# Fitting a minibinder to a lipoyl-binding domain

The surface this binder covers is a patch of strands with an exposed phenylalanine, a lysine and several acidic side chains, bordered by a helical stretch. It belongs to a lipoyl-binding domain-containing protein from Lacticaseibacillus. The 83-residue minibinder meets it mainly through its third and fourth helices.

Target sequence: MADFWQRNDDKEVTLGLSADAQEKFGAIKFVDLPVVGTTLTVGETFMAVEAEKAVLDLESPVTGEVIAVNTAASEAPALLNSAQQSDNWVVTVKSA

Starting binder: QNKSKISLLEAAKKMKEALKEAGKDIDKVIEKFEKIMELTDFSGVMLKVFEKIKKEKKKDKEEAQRLLKSFAKNLFEVAKENQ

Co-folded model of the target and the binder:
């Protein structure tokens, strides 16, 4: 299934880790997130995860410019295993 | 022949020691981390994370310091789980 949930708010899309991804990955130990200003392209790798069950690159489900990043997850990757979308989000992207 | 010379657990312990020894001197902490990383096999994700921390130092040294502490903590947890 999809690795990301999406939340749309006007022309902004917030992406976060889906429950299926969290189960597939297990406890996340390291995460490499893009920086604000990065252009994402559908189907291209934009982040990477090292977790209990997997080490993998994740492809973007959207095209647009990154306008926000969950930098708290860079310090505390376990936030990405939370059930709360306020914790497990990764980026907000502005659609063209 | 380029095999790891120390375990991940020993690398994590050395990184914790480097944080204590260098204190708030982030350049010294980074230098010590780099030497430790030469002695063990780190994953590609770990390497990418460390490179981003070095870039963050140029923008926000306090944030980079917090990220270095978290890096060592998370490495220790990975190493303990592999026991």
């Amino acid at each position: 299934m999809a690795d990301f949930w999406q939340r749309n708010d006007d022309k902004e899309v917030t992406l976060g880790l889906s429950a299926d991804a969290q189960e597939k990955f297990g406890a996340i130990k390291f995460v490499d997130l893009p920086v604000v200003g990065t252009t994402l392209t559908v189907g291209e790798t934009f982040m990477a995860v090292e977790a209990e069950k997997a080490v993998l690159d994740l492809e973007s489900p959207v095209t647009g410019e990154v306008i926000a990043v969950n930098t708290a997850a860079s310090e505390a990757p376990a936030l990405l295993n939370s059930a709360q979308q306020s914790d497990n989000w990764v980026v907000t992207v502005k659609s063209a | 022949q380029n095999k790891s010379k120390i375990s991940l657990l020993e690398a994590a312990k050395k990184m914790k020691e480097a944080l204590k020894e260098a204190g708030k001197d982030i350049d010294k902490v980074i230098e010590k981390f780099e030497k430790i990383m030469e002695l063990t096999d780190f994953s590609g994700v770990m390497l990418k994370v460390f490179e981003k921390i070095k870039k963050e130092k140029k923008k926000d040294k306090e944030e980079a310091q917090r990220l270095l502490k978290s890096f060592a903590k998370n490495l220790f947890e990975v190493a303990k789980e592999n026991q």

All structures and binding effects here are computed, not measured, and may be mistaken. Each variant edits the running best and is compared with it. Residues belong to the binder unless marked as the target's.

## 1. Gln65Arg + Leu75Val

Problem: What comes of adding a charge and shrinking a leucine in helix 4?

Solution: Computed binding goes down. Val75 rests on target Phe30, which Leu75 only grazes, while position 65 makes no lasting contact either way. However, Val49 loses target Phe30 and Met46 loses target Glu50, perhaps outweighing the new packing.

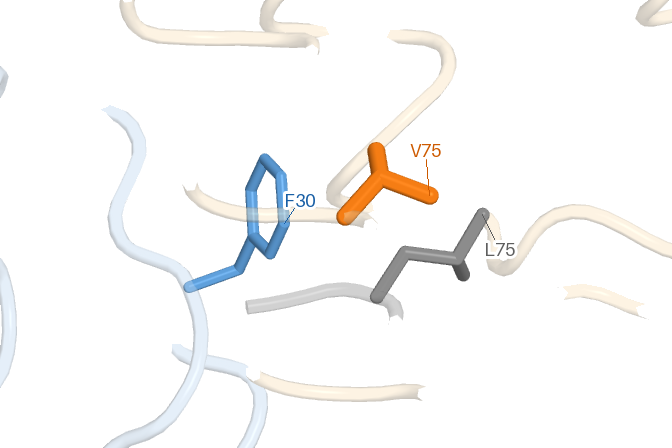
Leu75Val beside target Phe30, with the old side chain gray, the new one orange and target residues blue. The close-ups each come from a single predicted structure, whose polar contacts are dashed; some don't hold up in repeat predictions, and the text doesn't count them.

## 2. Glu63Arg

Problem: What does reversing a charge in helix 4 do?

Solution: Predicted binding is much stronger. Glu63 sits near target Glu75, a like charge. Arg63 forms a salt bridge with that residue and hydrogen-bonds to the backbone of target Thr71. Turning repulsion into attraction probably explains the gain, and this becomes the running best.

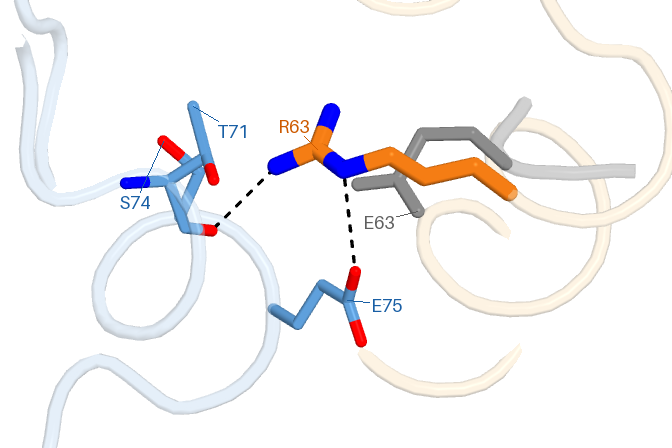
Glu63Arg with target Thr71, Ser74 and Glu75.

## 3. Met46Ile + Phe71Tyr

Problem: How do a branched side chain in helix 3 and a hydroxyl in helix 4 fare?

Solution: Computed binding goes down sharply. Both positions still touch target Phe30, and Ile46 keeps methionine's contact with target Glu50, so the contacts leave the loss unexplained.

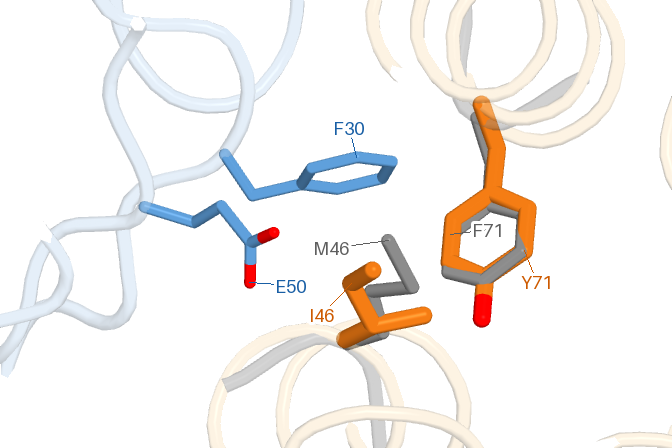
Met46Ile + Phe71Tyr with target Phe30 and Glu50.

## 4. Val49Glu

Problem: What if a helix 3 valine becomes acidic?

Solution: The edit is predicted to be very harmful, and the binder has no reliable placement. Val49 lies against target Phe30 and Asp32. Glutamate would presumably put a charge against the ring and repel the aspartate.

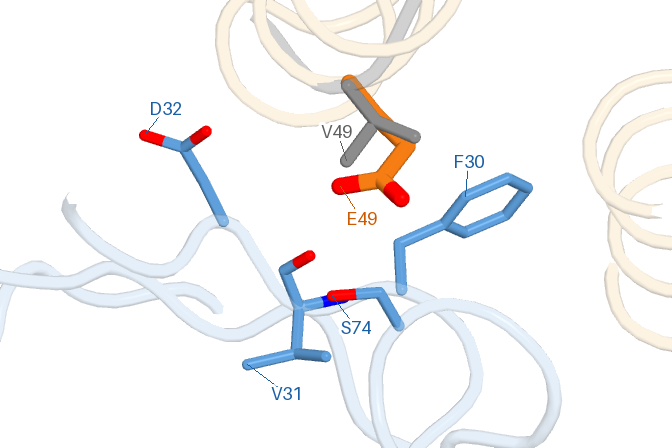
Val49Glu laid onto the earlier pose, with target Phe30 and Asp32.

## 5. Ile26Val + Asn74Ser

Problem: What follows from shortening side chains in helices 2 and 4?

Solution: Predicted binding is greatly reduced, and the docking becomes uncertain. Asn74 hydrogen-bonds to the backbone of target Lys29 and touches target Phe30, while Ile26 has no stable target contact. This pair alone cannot show which edit matters.

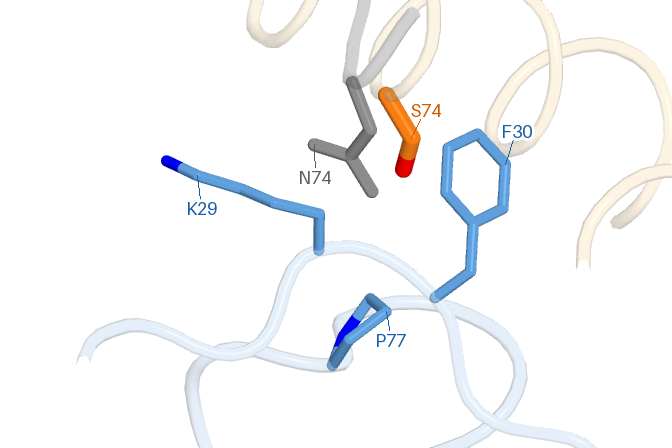
Asn74Ser with target Lys29 and Phe30.

## 6. Met46Leu + Val49Asn

Problem: How does helix 3 respond to a leucine and a polar amide?

Solution: Predicted binding is far weaker, with no dependable pose. Met46 and Val49 both cover target Phe30, so reshaping one and making the other polar may spoil that nonpolar cover.

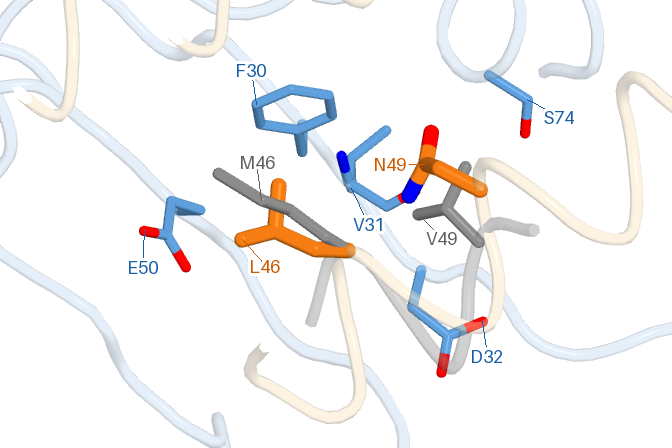
Met46Leu + Val49Asn with target Phe30, Asp32 and Glu50.

## 7. Lys48Arg + Asn74Ser

Problem: What happens when the helix 4 serine comes with an arginine in helix 3?

Solution: Predicted binding is improved. Lys48 leans on target Asp32, whereas Arg48 forms salt bridges with target Asp32 and Asp57, plausibly because its broad charged tip spans both. Ser74 keeps asparagine's hydrogen bond to the backbone of target Lys29. Both edits join the running best.

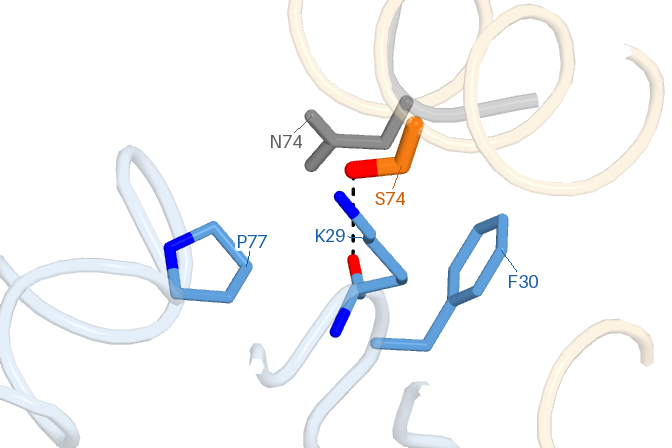
Asn74Ser with target Lys29, Phe30 and Pro77.

## 8. Leu67Arg + Ser74Tyr

Problem: What do two larger side chains do in helix 4?

Solution: Computed binding goes down steeply, and no trustworthy pose emerges. Leu67 fits against target Ser74 and Glu75, and the binder's Ser74 sits close to the backbone of target Lys29. Either replacement could crowd its site.

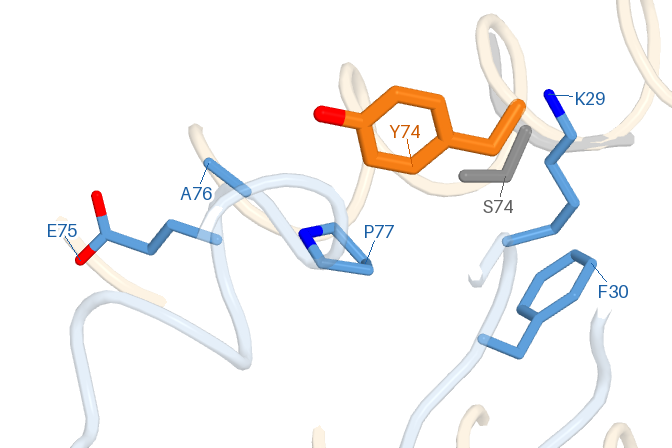
Ser74Tyr laid onto the earlier pose, with target Lys29, Phe30 and Pro77.

## 9. Met46Arg + Leu75Phe

Problem: What about a positive charge in helix 3 and a ring in helix 4?

Solution: The pair is predicted to be highly harmful, leaving the binder's position unresolved. Met46 lies on target Phe30 and Glu50, and Leu75 just brushes that phenylalanine. Charge or bulk may disturb the fit around its ring.

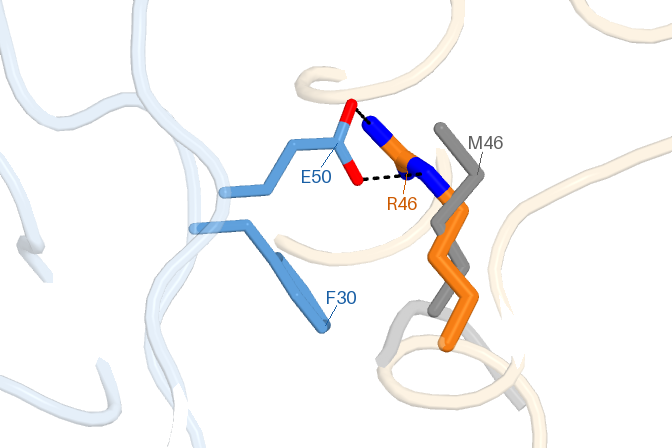
Met46Arg with target Phe30 and Glu50.

## 10. Met46Arg

Problem: How does that arginine fare alone?

Solution: Predicted binding is much weaker. Arg46 still touches target Phe30 and gains a salt bridge with target Glu50, but neighboring Val45 shifts off target Val49 and Glu50 onto target Ala48. The new charge pair apparently cannot replace methionine's packing.

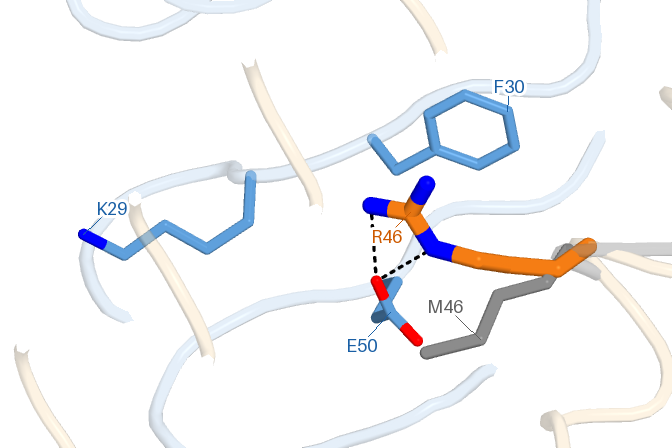
Met46Arg with target Lys29, Phe30 and Glu50.

## 11. Lys20Glu + Ser43Thr

Problem: What results from a charge reversal in helix 1 and an extra methyl in a loop?

Solution: Computed binding goes down a long way. Ser43 hydrogen-bonds to target Glu50, and Thr43 does not. Position 20 makes no lasting contact, so the lost bond is the likelier cause, though neither edit is tested alone.

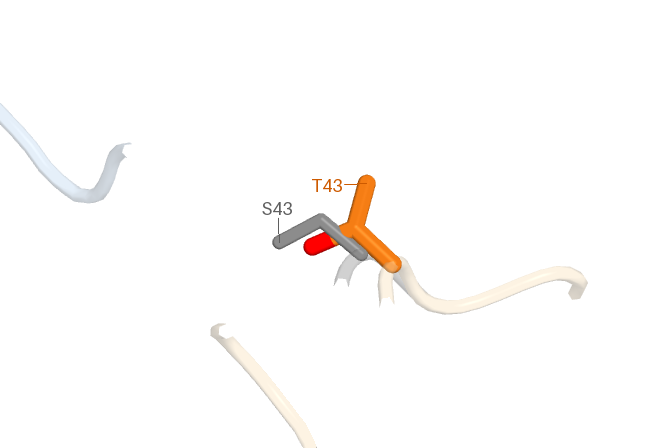
Ser43Thr, with the old binder laid onto the new pose and no target residue close enough to draw.

## 12. Leu67Thr

Problem: What if a helix 4 leucine becomes smaller and more polar?

Solution: Predicted binding is reduced. Thr67 scarcely reaches target Ser74 and Glu75, where leucine packs, and Arg63 loses its hydrogen bond to target Thr71. Threonine seems too short to fill the space.

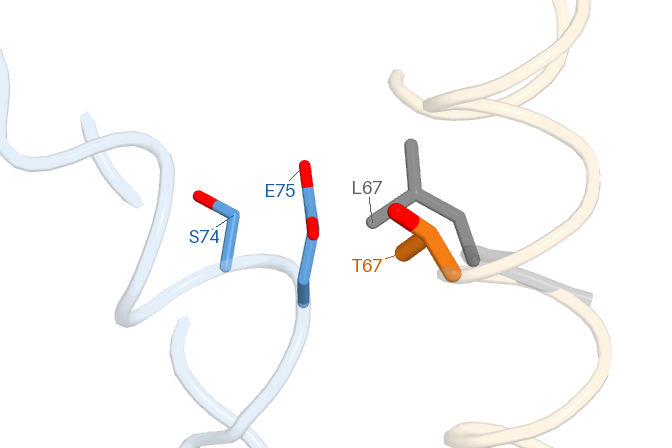
Leu67Thr with target Ser74 and Glu75.

## 13. Lys14Arg + Met46Arg

Problem: How do arginines in helices 1 and 3 behave together?

Solution: Predicted binding is far weaker. Position 14 has no stable target contact with either residue. Arg46 pairs with target Glu50 and Val45 shifts, much as with Met46Arg alone.

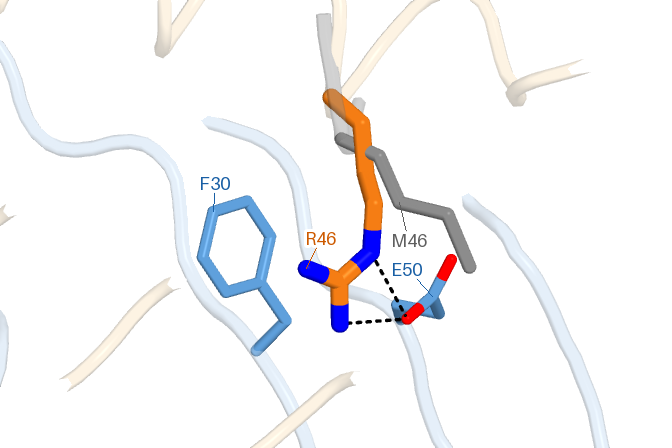
Met46Arg near target Phe30 and Glu50.

## 14. Ala22His

Problem: What does a larger side chain do in helix 1?

Solution: Computed binding goes down heavily. Neither residue holds a target contact, yet the binder's Ser74 and Glu77 stop packing against target Lys29. Histidine might disturb the binder's own helices, but the contacts offer no direct explanation.

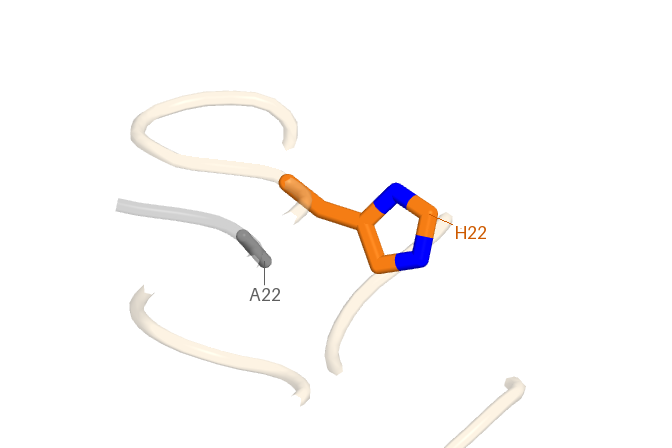
Ala22His, with no target residue close enough to draw.

## 15. Arg48Lys

Problem: What happens when this helix 3 position returns to lysine?

Solution: Predicted binding is drastically reduced, and the pose becomes unreliable. The edit removes the arginine that bridges target Asp32 and Asp57. Since Ser74 remains, this suggests that Arg48 drives the gain in variant 7.

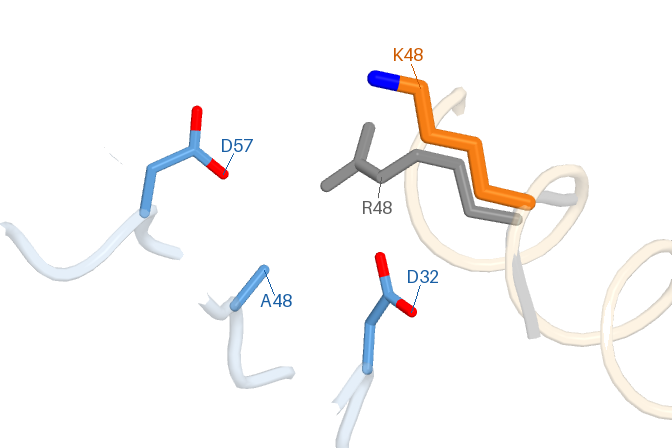
Arg48Lys laid onto the earlier pose, with target Asp32 and Asp57.

## 16. Glu77Ile

Problem: What if a helix 4 glutamate turns nonpolar?

Solution: This edit is predicted to be very harmful. Both side chains lie against target Lys29, but only glutamate forms a salt bridge with it. Packing alone appears to be a poor substitute.

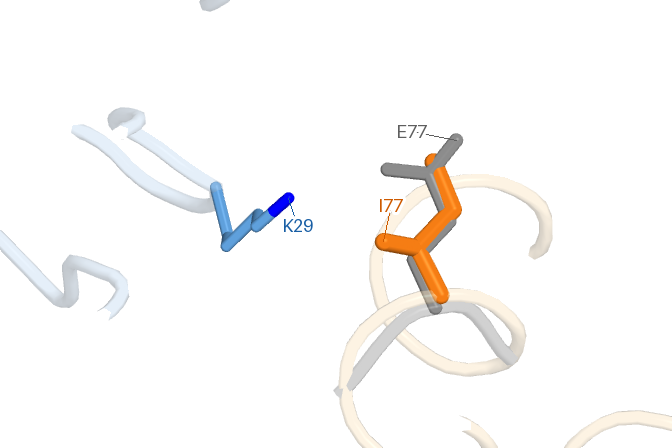
Glu77Ile with target Lys29.

## 17. Met46Arg + Leu47Ile

Problem: How do adjacent edits in helix 3 combine?

Solution: Predicted binding is much weaker. Position 47 makes no lasting target contact before or after. Arg46 again pairs with target Glu50 while Val45 slips away from it, so the arginine probably accounts for the loss.

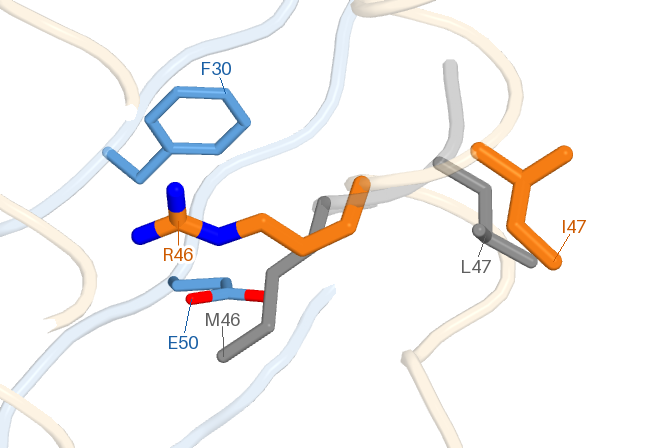
Met46Arg + Leu47Ile with target Phe30 and Glu50.

## 18. Arg66Tyr + Phe71Leu

Problem: What comes of adding one ring and removing another in helix 4?

Solution: Computed binding goes down sharply, with no convincing placement. The edits remove Arg66's salt bridge to target Glu75 and Phe71's aromatic contact with target Phe30. Either could be responsible.

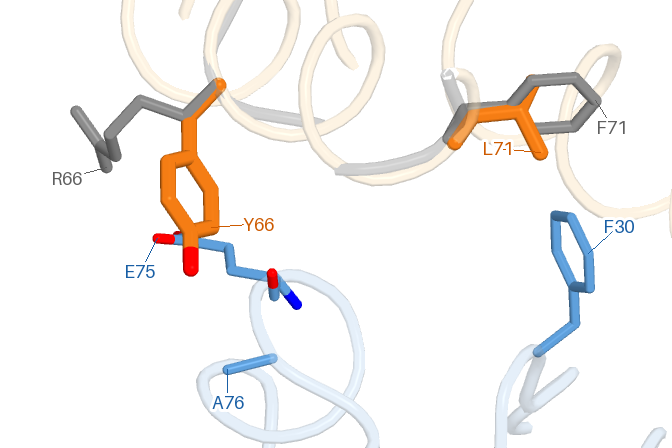
Arg66Tyr + Phe71Leu laid onto the earlier pose, with target Phe30 and Glu75.

## 19. Val78Leu

Problem: What does a longer nonpolar side chain do near the end of helix 4?

Solution: Predicted binding is essentially unchanged. Leu78 keeps valine's contact with target Lys29 and also reaches target Glu50, while Leu75 settles onto target Phe30. The extra packing brings no clear benefit, so Val78 stays.

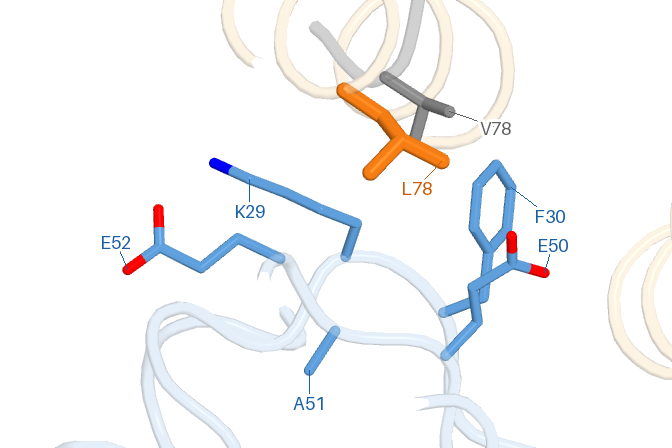
Val78Leu with target Lys29, Phe30 and Glu50.

## What the target wants

The best design overall is variant 7, carrying Lys48Arg + Glu63Arg + Asn74Ser. Its predicted binding is much stronger than the starting design's, and its interface is modelled with confidence.

Final binder: QNKSKISLLEAAKKMKEALKEAGKDIDKVIEKFEKIMELTDFSGVMLRVFEKIKKEKKKDKERAQRLLKSFAKSLFEVAKENQ

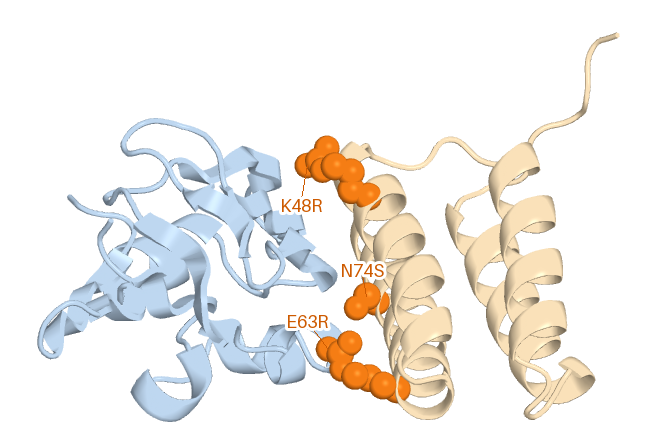
The final complex, with the target pale blue, the binder pale orange and the changed side chains as orange spheres.

The predictions favor a nonpolar center ringed by complementary charges. Met46, Val49 and Phe71 cover target Phe30, and every variant altering them fares worse, although several include other edits. Leu67 supplies packing against target Ser74 and Glu75 that threonine does not match.

Around this center, the predictions favor arginine at 48 for target Asp32 and Asp57, arginine at 63 for target Glu75, and glutamate at 77 for target Lys29. Lys52, Arg66 and Glu81 add further salt bridges. Small polar residues appear to suit position 43, which hydrogen-bonds to target Glu50, and position 74, which meets the backbone of target Lys29. Position 78 accepts valine or leucine.

The modelled results argue against charge at 46 or 49, even when it makes a salt bridge, and against an acid facing target Glu75. They also discourage histidine at 22, although that position lies outside the interface.